A binder for this site has a chemical problem to solve: the surface mixes oily and aromatic side chains with charged ones, and these prefer different partners. Nonpolar groups gain by being covered, while charged groups give up water only at a cost.

The target is a homeodomain-like protein from Blyttiomyces helicus, possibly just one domain of it: MAIPEDTPLYDVLAPAEVQTCSALRIQPELYLHIKERVLSEVPKSRFKKVDTKKWFRIDVNKVGVLYDWFRFLGWIPSDDEWTLP

The binder is a nanobody, which starts as: EVQLVESGGGLVQPGGSLRLSCAASGVTSSSNVMGWFRQAPGKGREFVATHLSLPGITRTNYADSVKGRFTISRDNAGNSVYLQMNSLRAEDTAVYYCLFFDVDPSRPGEKKYYWGQGTQVTVSS

A model of the two together, with the target as the first chain:
Amino acid sequence: MAIPEDTPLYDVLAPAEVQTCSALRIQPELYLHIKERVLSEVPKSRFKKVDTKKWFRIDVNKVGVLYDWFRFLGWIPSDDEWTLP
Amino acid sequence: EVQLVESGGGLVQPGGSLRLSCAASGVTSSSNVMGWFRQAPGKGREFVATHLSLPGITRTNYADSVKGRFTISRDNAGNSVYLQMNSLRAEDTAVYYCLFFDVDPSRPGEKKYYWGQGTQVTVSS
């Protein structure tokens, strides 16, 4: 089900993010919350997919899909890429 | 490639103020997180503050230990980030690192994280 173009915050998402929200049936505001929470944690500590599933009160399968996508995008590093200056 | 230039660190007495600056160059994405982390001697990296910038939306986030004392902001172009630090305490002593984190989904496989070299903040009487 496609996200309607008049949905709040629709215009701030990239096309791929709109497609992902539609596929997962999540609102852009929730997606942005998940994005901010997960990506703000990356520089703070190492975590795994299973950890992220505990952070939100939504379907754990949706969180897992977002985790895998963020890994594909290069936002979540592999275990041997976690670095700090 | 993104490069970060930090400034504004120094020595200050407890209760004093400092303003940190970080200028980013080579930025190709308006969708990013900029922010500040710190590391005290013998300790791990600690989150301080972040500023998320997306078209038409911003969000700030602060560590509990700095809420009400520190303020993160950006210039109008969004390529510089600032940390106003008020009511400084001895426990704020650390090297402060600027972060640039590219959150644009359109370029998979490109480097997403950049860190500055750090600026020393020392709070001592």
């Amino acid at each position: 089900m496609a996200i309607p173009e008049d949905t709040p915050l629709y215009d701030v998402l990239a096309p791929a993010e709109v497609q992902t929200c539609s596929a997962l049936r999540i609102q852009p505001e929730l997606y942005l919350h998940i994005k901010e929470r997960v990506l703000s944690e990356v520089p703070k500590s190492r975590f795994k997919k299973v950890d992220t599933k505990k952070w939100f009160r939504i379907d754990v399968n949706k969180v897992g899909v977002l985790y895998d996508w963020f890994r594909f995008l290069g936002w979540i590093p592999s275990d041997d890429e976690w670095t700090l200056p | 490639e993104v490069q970060l230039v930090e400034s504004g660190g120094g020595l200050v007495q407890p209760g004093g103020s400092l303003r940190l600056s970080c200028a980013a160059s080579g930025v190709t994405s308006s969708s990013n997180v900029m922010g500040w982390f710190r590391q005290a001697p013998g300790k791990g990296r600690e989150f301080v503050a972040t500023h998320l910038s997306l078209p038409g939306i911003t969000r700030t986030n602060y560590a509990d230990s700095v809420k009400g004392r520190f303020t993160i902001s950006r210039d109008n172009a969004g390529n510089s980030v600032y940390l106003q630090m008020n009511s400084l305490r001895a426990e704020d002593t650390a090297v402060y690192y600027c972060l640039f984190f590219d959150v644009d989904p359109s370029r998979p496989g490109e480097k997403k994280y950049y860190w500055g070299q750090g600026t020393q903040v020392t709070v001592s009487s």

No assay stands behind what follows; a model predicts every structure and every effect on binding. Residues are numbered sequentially along each chain, without antibody numbering, and CDR1, CDR2 and CDR3 are the binder's three variable loops. All mutations are in the binder. Each mutant is made from and compared with the parent sequence, the best design so far, which stays in place unless a mutant improves on it.

## Mutant 1: K112R

K112, in CDR3, lies against target G74 and W75. Would K112R tighten or loosen the grip on the target?

Prediction: Tighten it. Arginine keeps both contacts and adds a hydrogen bond to the backbone of target L73. Its broad guanidinium group probably reaches that backbone more readily than lysine's amine does. This mutant becomes the parent sequence.

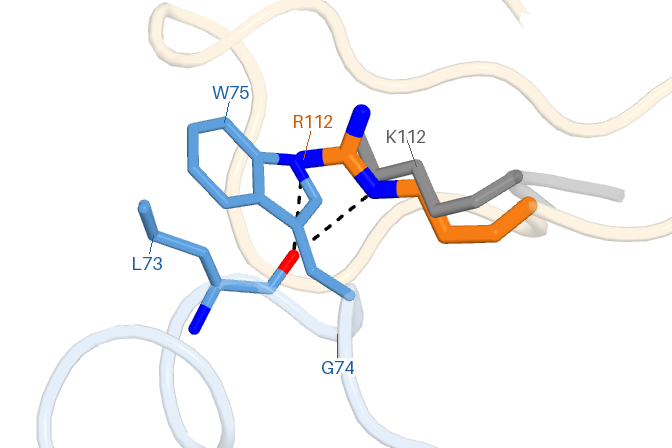
K112R beside target L73, G74 and W75, with the old side chain gray, the new one orange and target residues blue. Dashes in these pictures mark polar contacts in a single prediction; the description keeps to bonds found in a majority of the models.

## Mutant 2: D104F and P108E

In CDR3, D104 grazes target W75, and P108 rests on target F72 and L73. With D104F and P108E, is binding tightened or loosened?

Prediction: Much loosened, by the look of it. The model cannot place this binder with confidence. A charge beside two nonpolar residues could be costly, as could a reshaped loop, but neither mutation is tested alone.

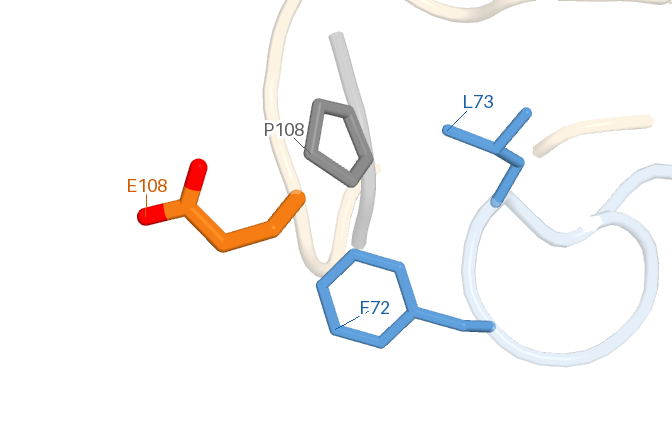
P108E overlaid on the parent's pose, near target F72 and L73.

## Mutant 3: F101W

F101, in CDR3, sits against target L39, V42 and W75. Is binding diminished in the F101W variant?

Prediction: No; it is enhanced. Tryptophan keeps those partners and also reaches target P43. The binder shifts, bringing its L54 against target E36 and its P55 against target L32, while its V103 loses a backbone hydrogen bond to target W75. The larger ring probably fills this nonpolar patch better. F101W joins the parent sequence.

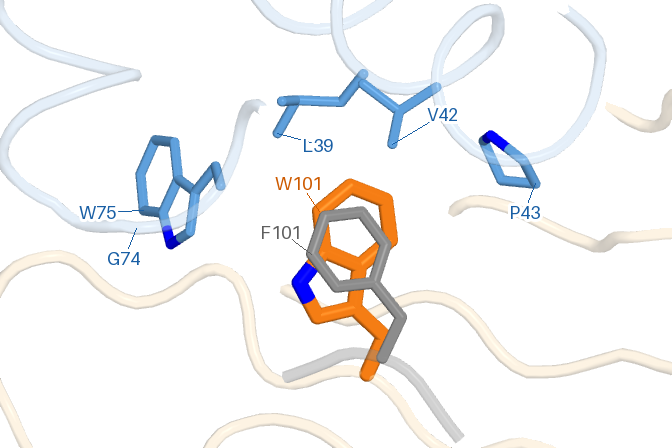
F101W among target L39, V42, P43, G74 and W75.

## Mutant 4: R112N and Y113E

R112 hydrogen-bonds to the backbone of target L73. Its neighbour Y113 does the same with target W75 and also touches target L84 and P85. Is complex formation favoured or disfavoured by R112N with Y113E?

Prediction: Neither; formation is about the same. N112 only brushes target L73, G74 and W75, and E113 finds no lasting partner. This end of CDR3 seems tolerant, although a new contact between binder N61 and target K44 may offset some loss.

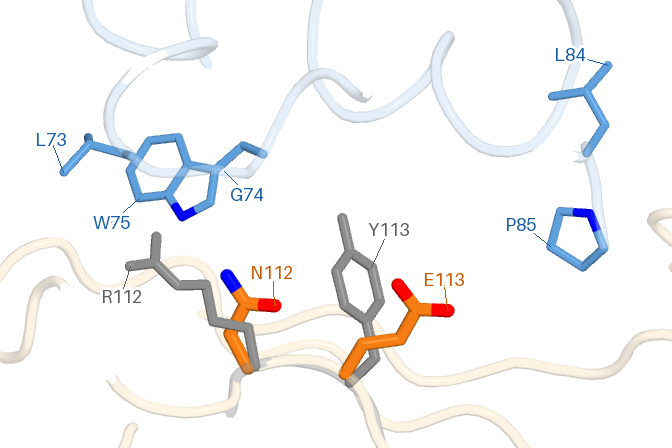
R112N and Y113E near target L73, G74, W75, L84 and P85.

## Mutant 5: I57H and S106G

I57, in CDR2, leans on target L32 and E36, while S106, in CDR3, skims target A14. Are I57H and S106G likely to hurt the interaction?

Prediction: No, they should actually help. H57 keeps both contacts, adds target H33 and hydrogen-bonds to target E29 and E36. G106 makes no regular contact. A hydrogen-bond donor plausibly suits these glutamates, though glycine could contribute through loop shape. Both mutations enter the parent sequence.

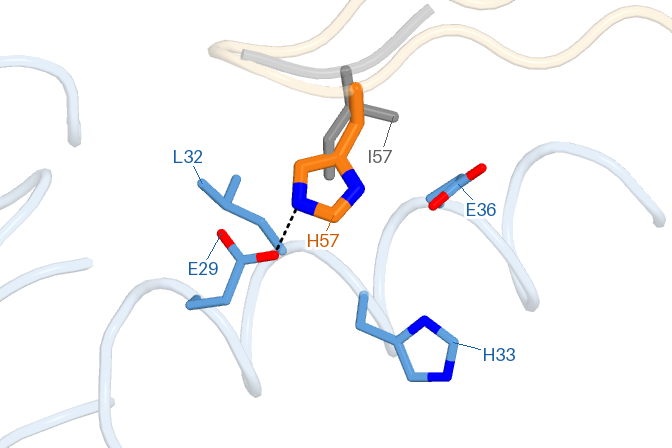
I57H beside target E29, L32, H33 and E36.

## Mutant 6: L54Q and Y113H

L54, in CDR2, nestles against target L32, K35 and E36, and Y113 against target L84 and P85. Would L54Q with Y113H tighten or loosen the grip?

Prediction: Loosen it greatly. No reliable binding arrangement emerges. Position 113 accepted glutamate in mutant 4, so suspicion falls on the lost leucine, without proof from this pair.

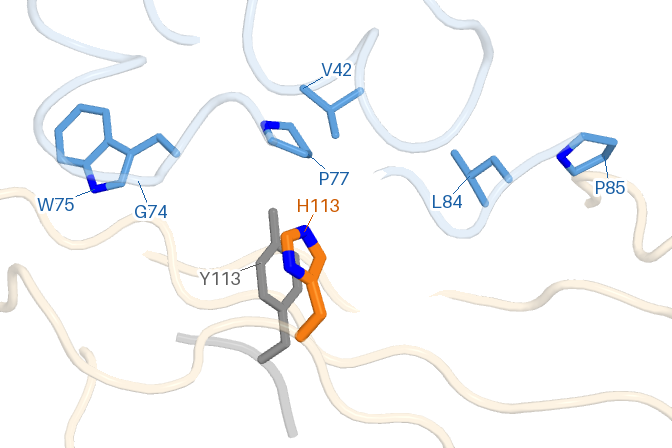
Y113H near target V42, G74, W75, P77, L84 and P85.

## Mutant 7: L54N

Here L54, with its contacts to target L32, K35 and E36, changes alone. With L54N, is binding tightened or loosened?

Prediction: Sharply loosened, it appears. Asparagine still touches target L32 and even hydrogen-bonds to K35 and E36, but binder L52, P55 and H57 each lose a contact. Lysine and glutamate have nonpolar stems beneath their charged tips, and covering those with leucine may be worth more than the new bonds.

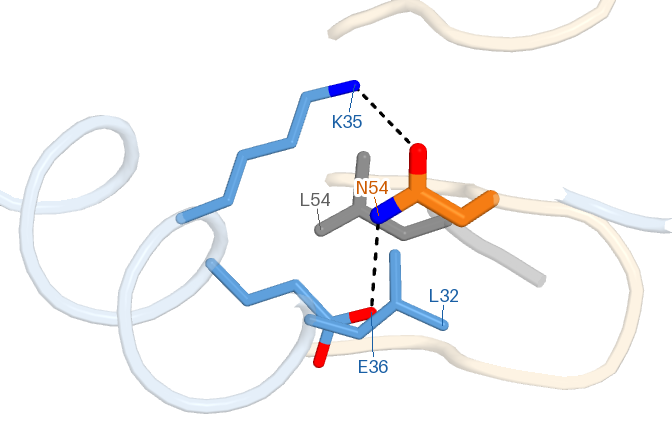
L54N beside target L32, K35 and E36.

## Mutant 8: L54P and V103L

L54 covers target L32, K35 and E36. V103, in CDR3, touches target K35, L39 and W75, and its backbone hydrogen-bonds to K35. Is binding diminished in the variant with L54P and V103L?

Prediction: Yes, greatly diminished. The model settles on no convincing complex. Proline may distort CDR2, or leucine may crowd the space at 103; the two effects cannot be separated.

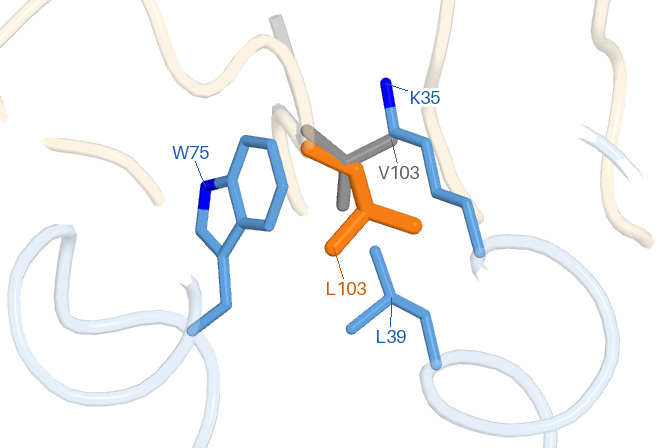
V103L overlaid on the parent's pose, near target K35, L39 and W75.

## Mutant 9: P55N and G109N

P55, in CDR2, rests on target V12 and L32, whereas G109, in CDR3, has no consistent partner. Is complex formation favoured or disfavoured by P55N with G109N?

Prediction: Strongly disfavoured. N55 stays on target V12 and hydrogen-bonds to its backbone, but positions 54, 55 and 57 all lose target L32. N109 remains unengaged. Proline's rigid, nonpolar ring may hold CDR2 in place, though the second mutation could share the blame.

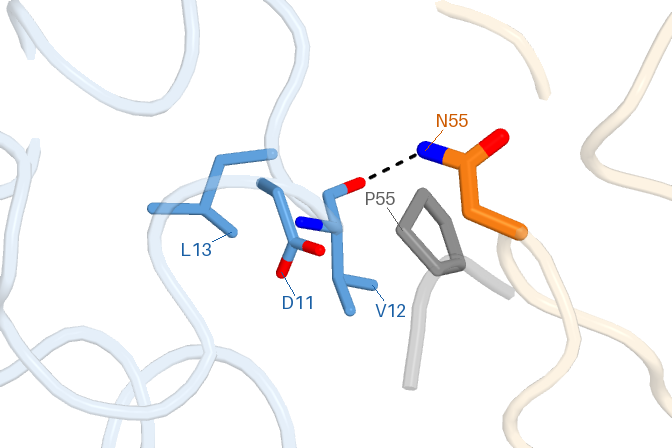
P55N near target D11, V12 and L13, with the old binder overlaid on the new pose.

## Mutant 10: G109Y

G109 has no side chain and no regular contact with the target. Is G109Y likely to hurt the interaction?

Prediction: No, the interaction probably stays the same. Tyrosine only grazes target F72. An aromatic ring presumably earns little when so little of it meets the target, and the parent sequence keeps glycine.

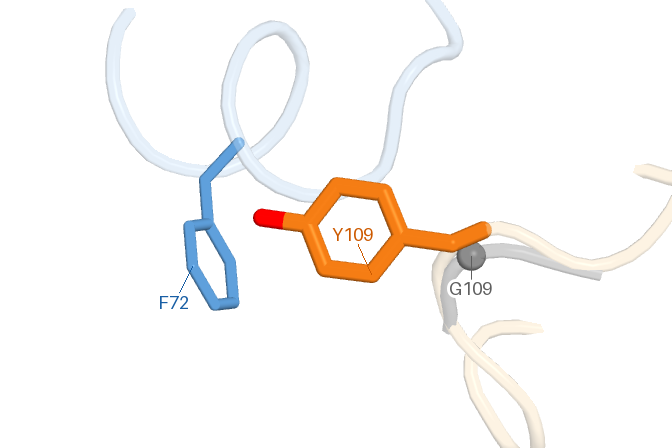
G109Y near target F72.

## Mutant 11: L54V

L54 spans target L32, K35 and E36, and valine is a shorter nonpolar alternative. Would L54V tighten or loosen the grip?

Prediction: Loosen it considerably. Valine touches target L32 and K35 but no longer E36. Together with L54N, this suggests that the position needs leucine's reach and shape as well as its oily character.

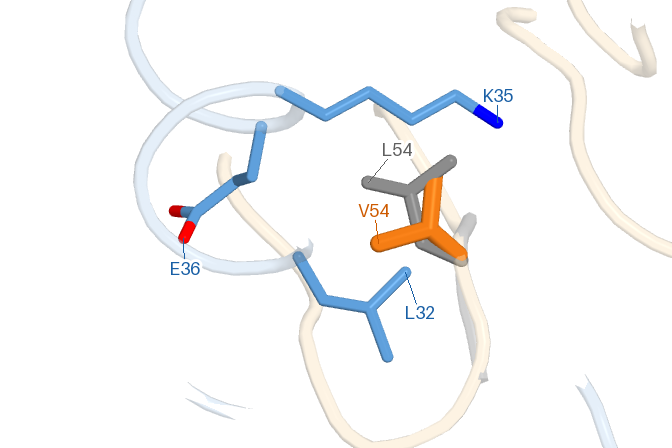
L54V beside target L32, K35 and E36.

## Mutant 12: S31V and T50V

S31, in CDR1, brushes target K35, and T50, in CDR2, meets target P43. With S31V and T50V, is binding tightened or loosened?

Prediction: Much loosened, by the look of it. V31 lightly touches target V12 and K35, and V50 contacts target S40 and P43. Binder L52 loses target L39 and S40, and binder L54 loses target K35. With gains elsewhere too, the contacts do not clearly explain so large a drop.

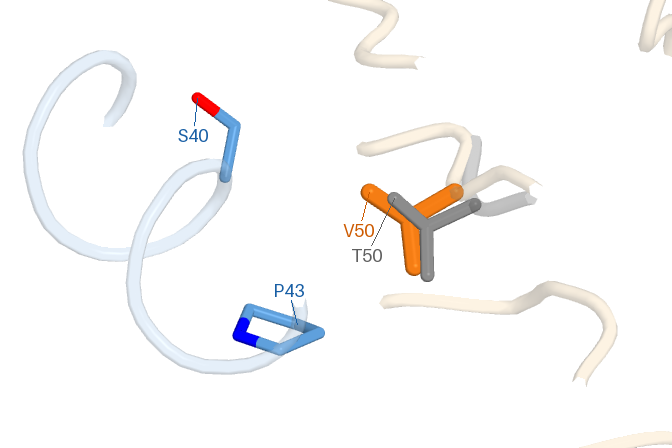
T50V beside target S40 and P43.

## Mutant 13: L54E and P108S

L54 lies on target L32, K35 and E36, while P108 has no stable contact in the current parent sequence. Is binding diminished in the variant with L54E and P108S?

Prediction: Yes, severely. The binder's placement becomes uncertain. Glutamate might pair with target K35, but it would also put a negative charge beside target E36 and remove leucine's packing. An effect of serine on CDR3 cannot be excluded.

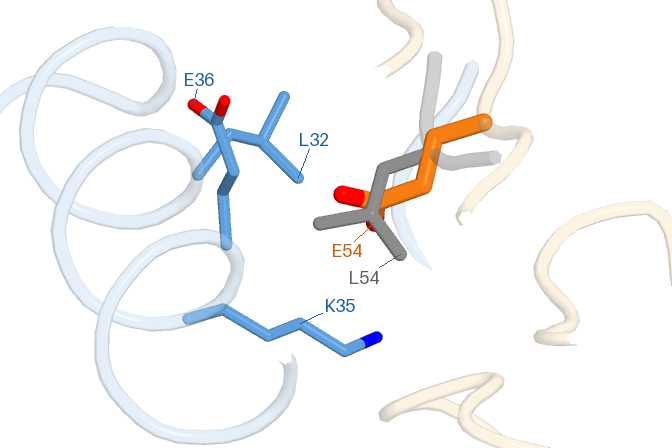
L54E overlaid on the parent's pose, near target L32, K35 and E36.

## Mutant 14: H57R and Y113P

H57 hydrogen-bonds to target E29 and E36 and touches target L32 and H33. Y113 lies on target L84 and P85. Is complex formation favoured or disfavoured by H57R with Y113P?

Prediction: Neither; there is little change. R57 keeps the packing and forms a salt bridge with target E36, but has no bond to E29. P113 retains only target P85, and binder L52 and W101 both lose target L39. Gains and losses may cancel.

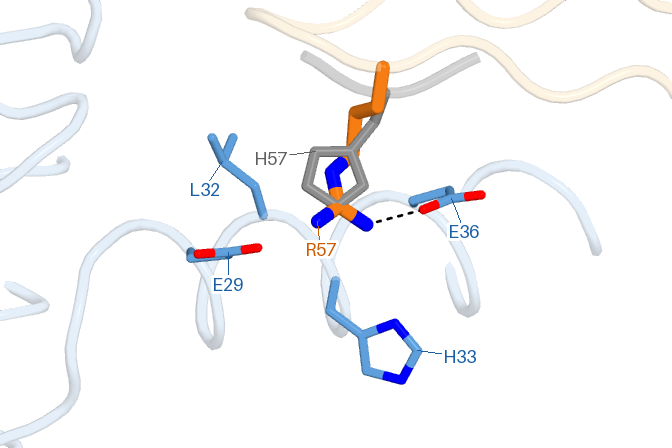
H57R beside target E29, L32, H33 and E36.

## Mutant 15: H57Y and V103T

H57 bonds to target E29 and E36, while V103 fits against target K35, L39 and W75. Are H57Y and V103T likely to hurt the interaction?

Prediction: Yes, they likely hurt it badly. No dependable complex is modelled. Threonine would bring a hydroxyl into a largely nonpolar spot, and tyrosine may be too bulky between the glutamates. Either could be responsible.

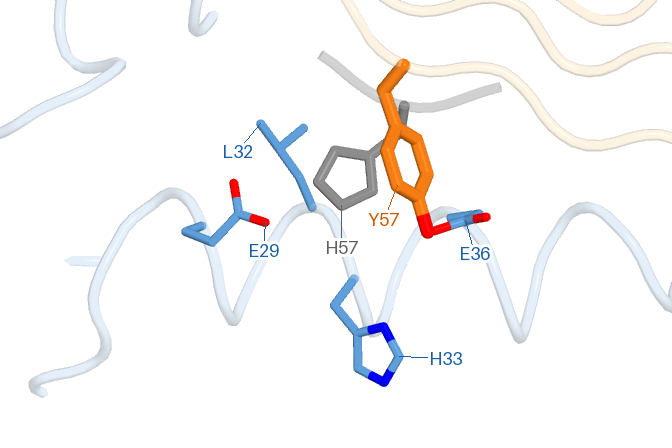
H57Y overlaid on the parent's pose, near target E29, L32, H33 and E36.

## Mutant 16: L54K and P55E

L54 touches target L32, K35 and E36, and P55 touches target V12 and L32. Would L54K with P55E tighten or loosen the grip?

Prediction: Loosen it greatly. The model finds no position for the binder that it trusts. Two charges replace two nonpolar residues, and stripping water from them against target V12 and L32 is probably expensive.

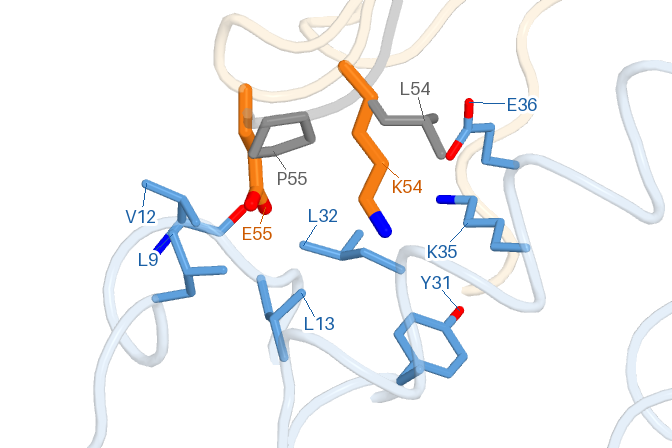
L54K and P55E overlaid on the parent's pose, near target L9, V12, L13, Y31, L32, K35 and E36.

## Mutant 17: W101T

W101 stretches across target L39, V42, P43 and W75. With W101T, is binding tightened or loosened?

Prediction: Markedly loosened, it seems. Threonine holds no lasting contact, and the binder shifts, with its F37, T50 and L52 each losing a partner. The order of tryptophan, then phenylalanine, then threonine suggests that this patch rewards a large nonpolar surface.

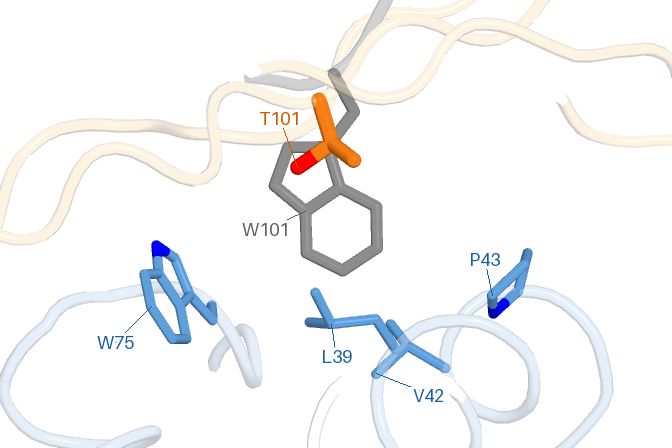
W101T near target L39, V42, P43 and W75.

## Mutant 18: L52Y and Y113H

L52, in CDR2, contacts target E36, L39 and S40, and Y113 contacts target L84 and P85. Is binding diminished in the variant with L52Y and Y113H?

Prediction: Yes, greatly diminished. The complex cannot be modelled with confidence. Tyrosine may not fit against the target helix at 52. However, both mutants carrying Y113H fare poorly, so histidine remains a suspect.

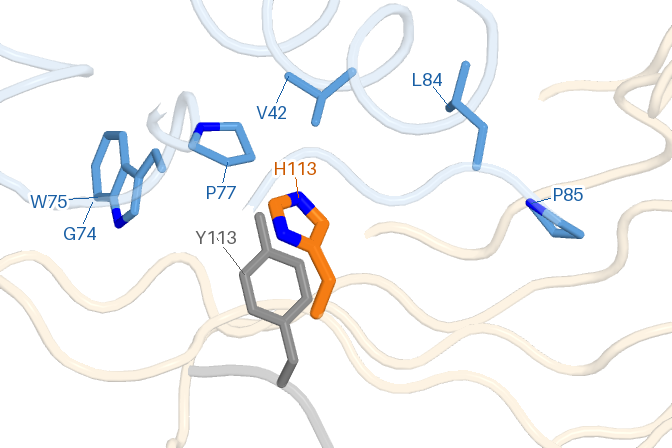
Y113H beside target V42, G74, W75, P77, L84 and P85.

## Mutant 19: H57R and R112T

H57 hydrogen-bonds to target E29 and E36, and R112 to the backbone of target L73. Is complex formation favoured or disfavoured by H57R with R112T?

Prediction: Favoured. R57 forms salt bridges with both glutamates, hydrogen-bonds to the backbone of target E29 and still lies along target L32 and H33. T112 merely skims target W75, and binder P108 regains target F72. The paired charges offer a likely explanation, but H57R brought no gain alongside Y113P, so it cannot take sole credit. Both mutations are kept.

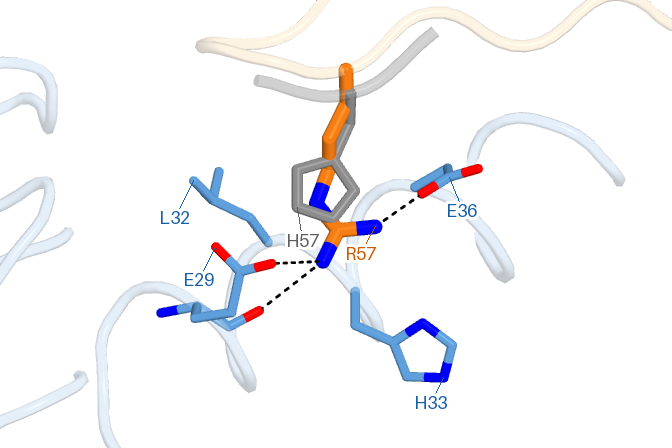
H57R among target E29, L32, H33 and E36.

## What the target wants

Mutant 19 is the best design overall, and is predicted to bind far better than the starting nanobody. It differs by I57R, F101W, S106G and K112T, and its interface is modelled with confidence.

Its sequence is: EVQLVESGGGLVQPGGSLRLSCAASGVTSSSNVMGWFRQAPGKGREFVATHLSLPGRTRTNYADSVKGRFTISRDNAGNSVYLQMNSLRAEDTAVYYCLFWDVDPGRPGEKTYYWGQGTQVTVSS

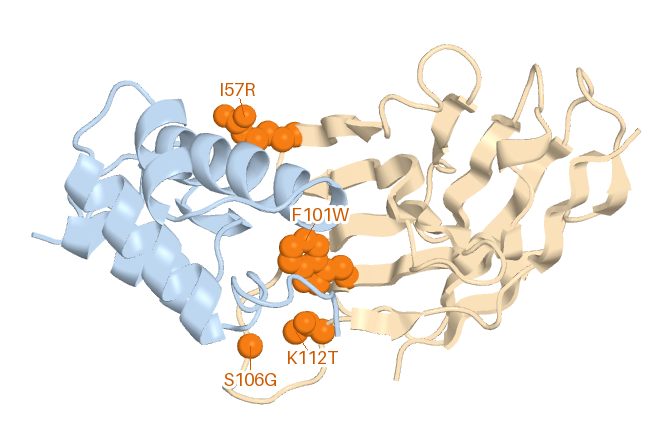
The final complex, with the target pale blue, the binder pale orange and side chains that differ from the start as orange spheres.

The predictions favour a large aromatic residue at binder position 101, covering target L39, V42, P43 and W75. Beside it, binder V103 and P105 extend the nonpolar contact around target W75, although neither is tested alone. In CDR2, they favour leucine at 54 against target K35 and E36, and probably proline at 55 against target V12 and L32. At 57, the better designs offer a hydrogen-bond donor or positive charge to target E29 and E36, and binder R59 also pairs with E36.

Binder positions 109, 112 and 113 appear more forgiving, with the caveat about histidine at 113. The predictions argue most clearly against a small polar residue at 101 and against replacing leucine at 54, even for extra hydrogen bonds. More tentatively, they discourage polar residues at 55 and 103 and extra bulk at 52. Overall, they favour close-fitting nonpolar side chains on the target's oily surfaces, with positive charge directed at its two glutamates, E29 and E36.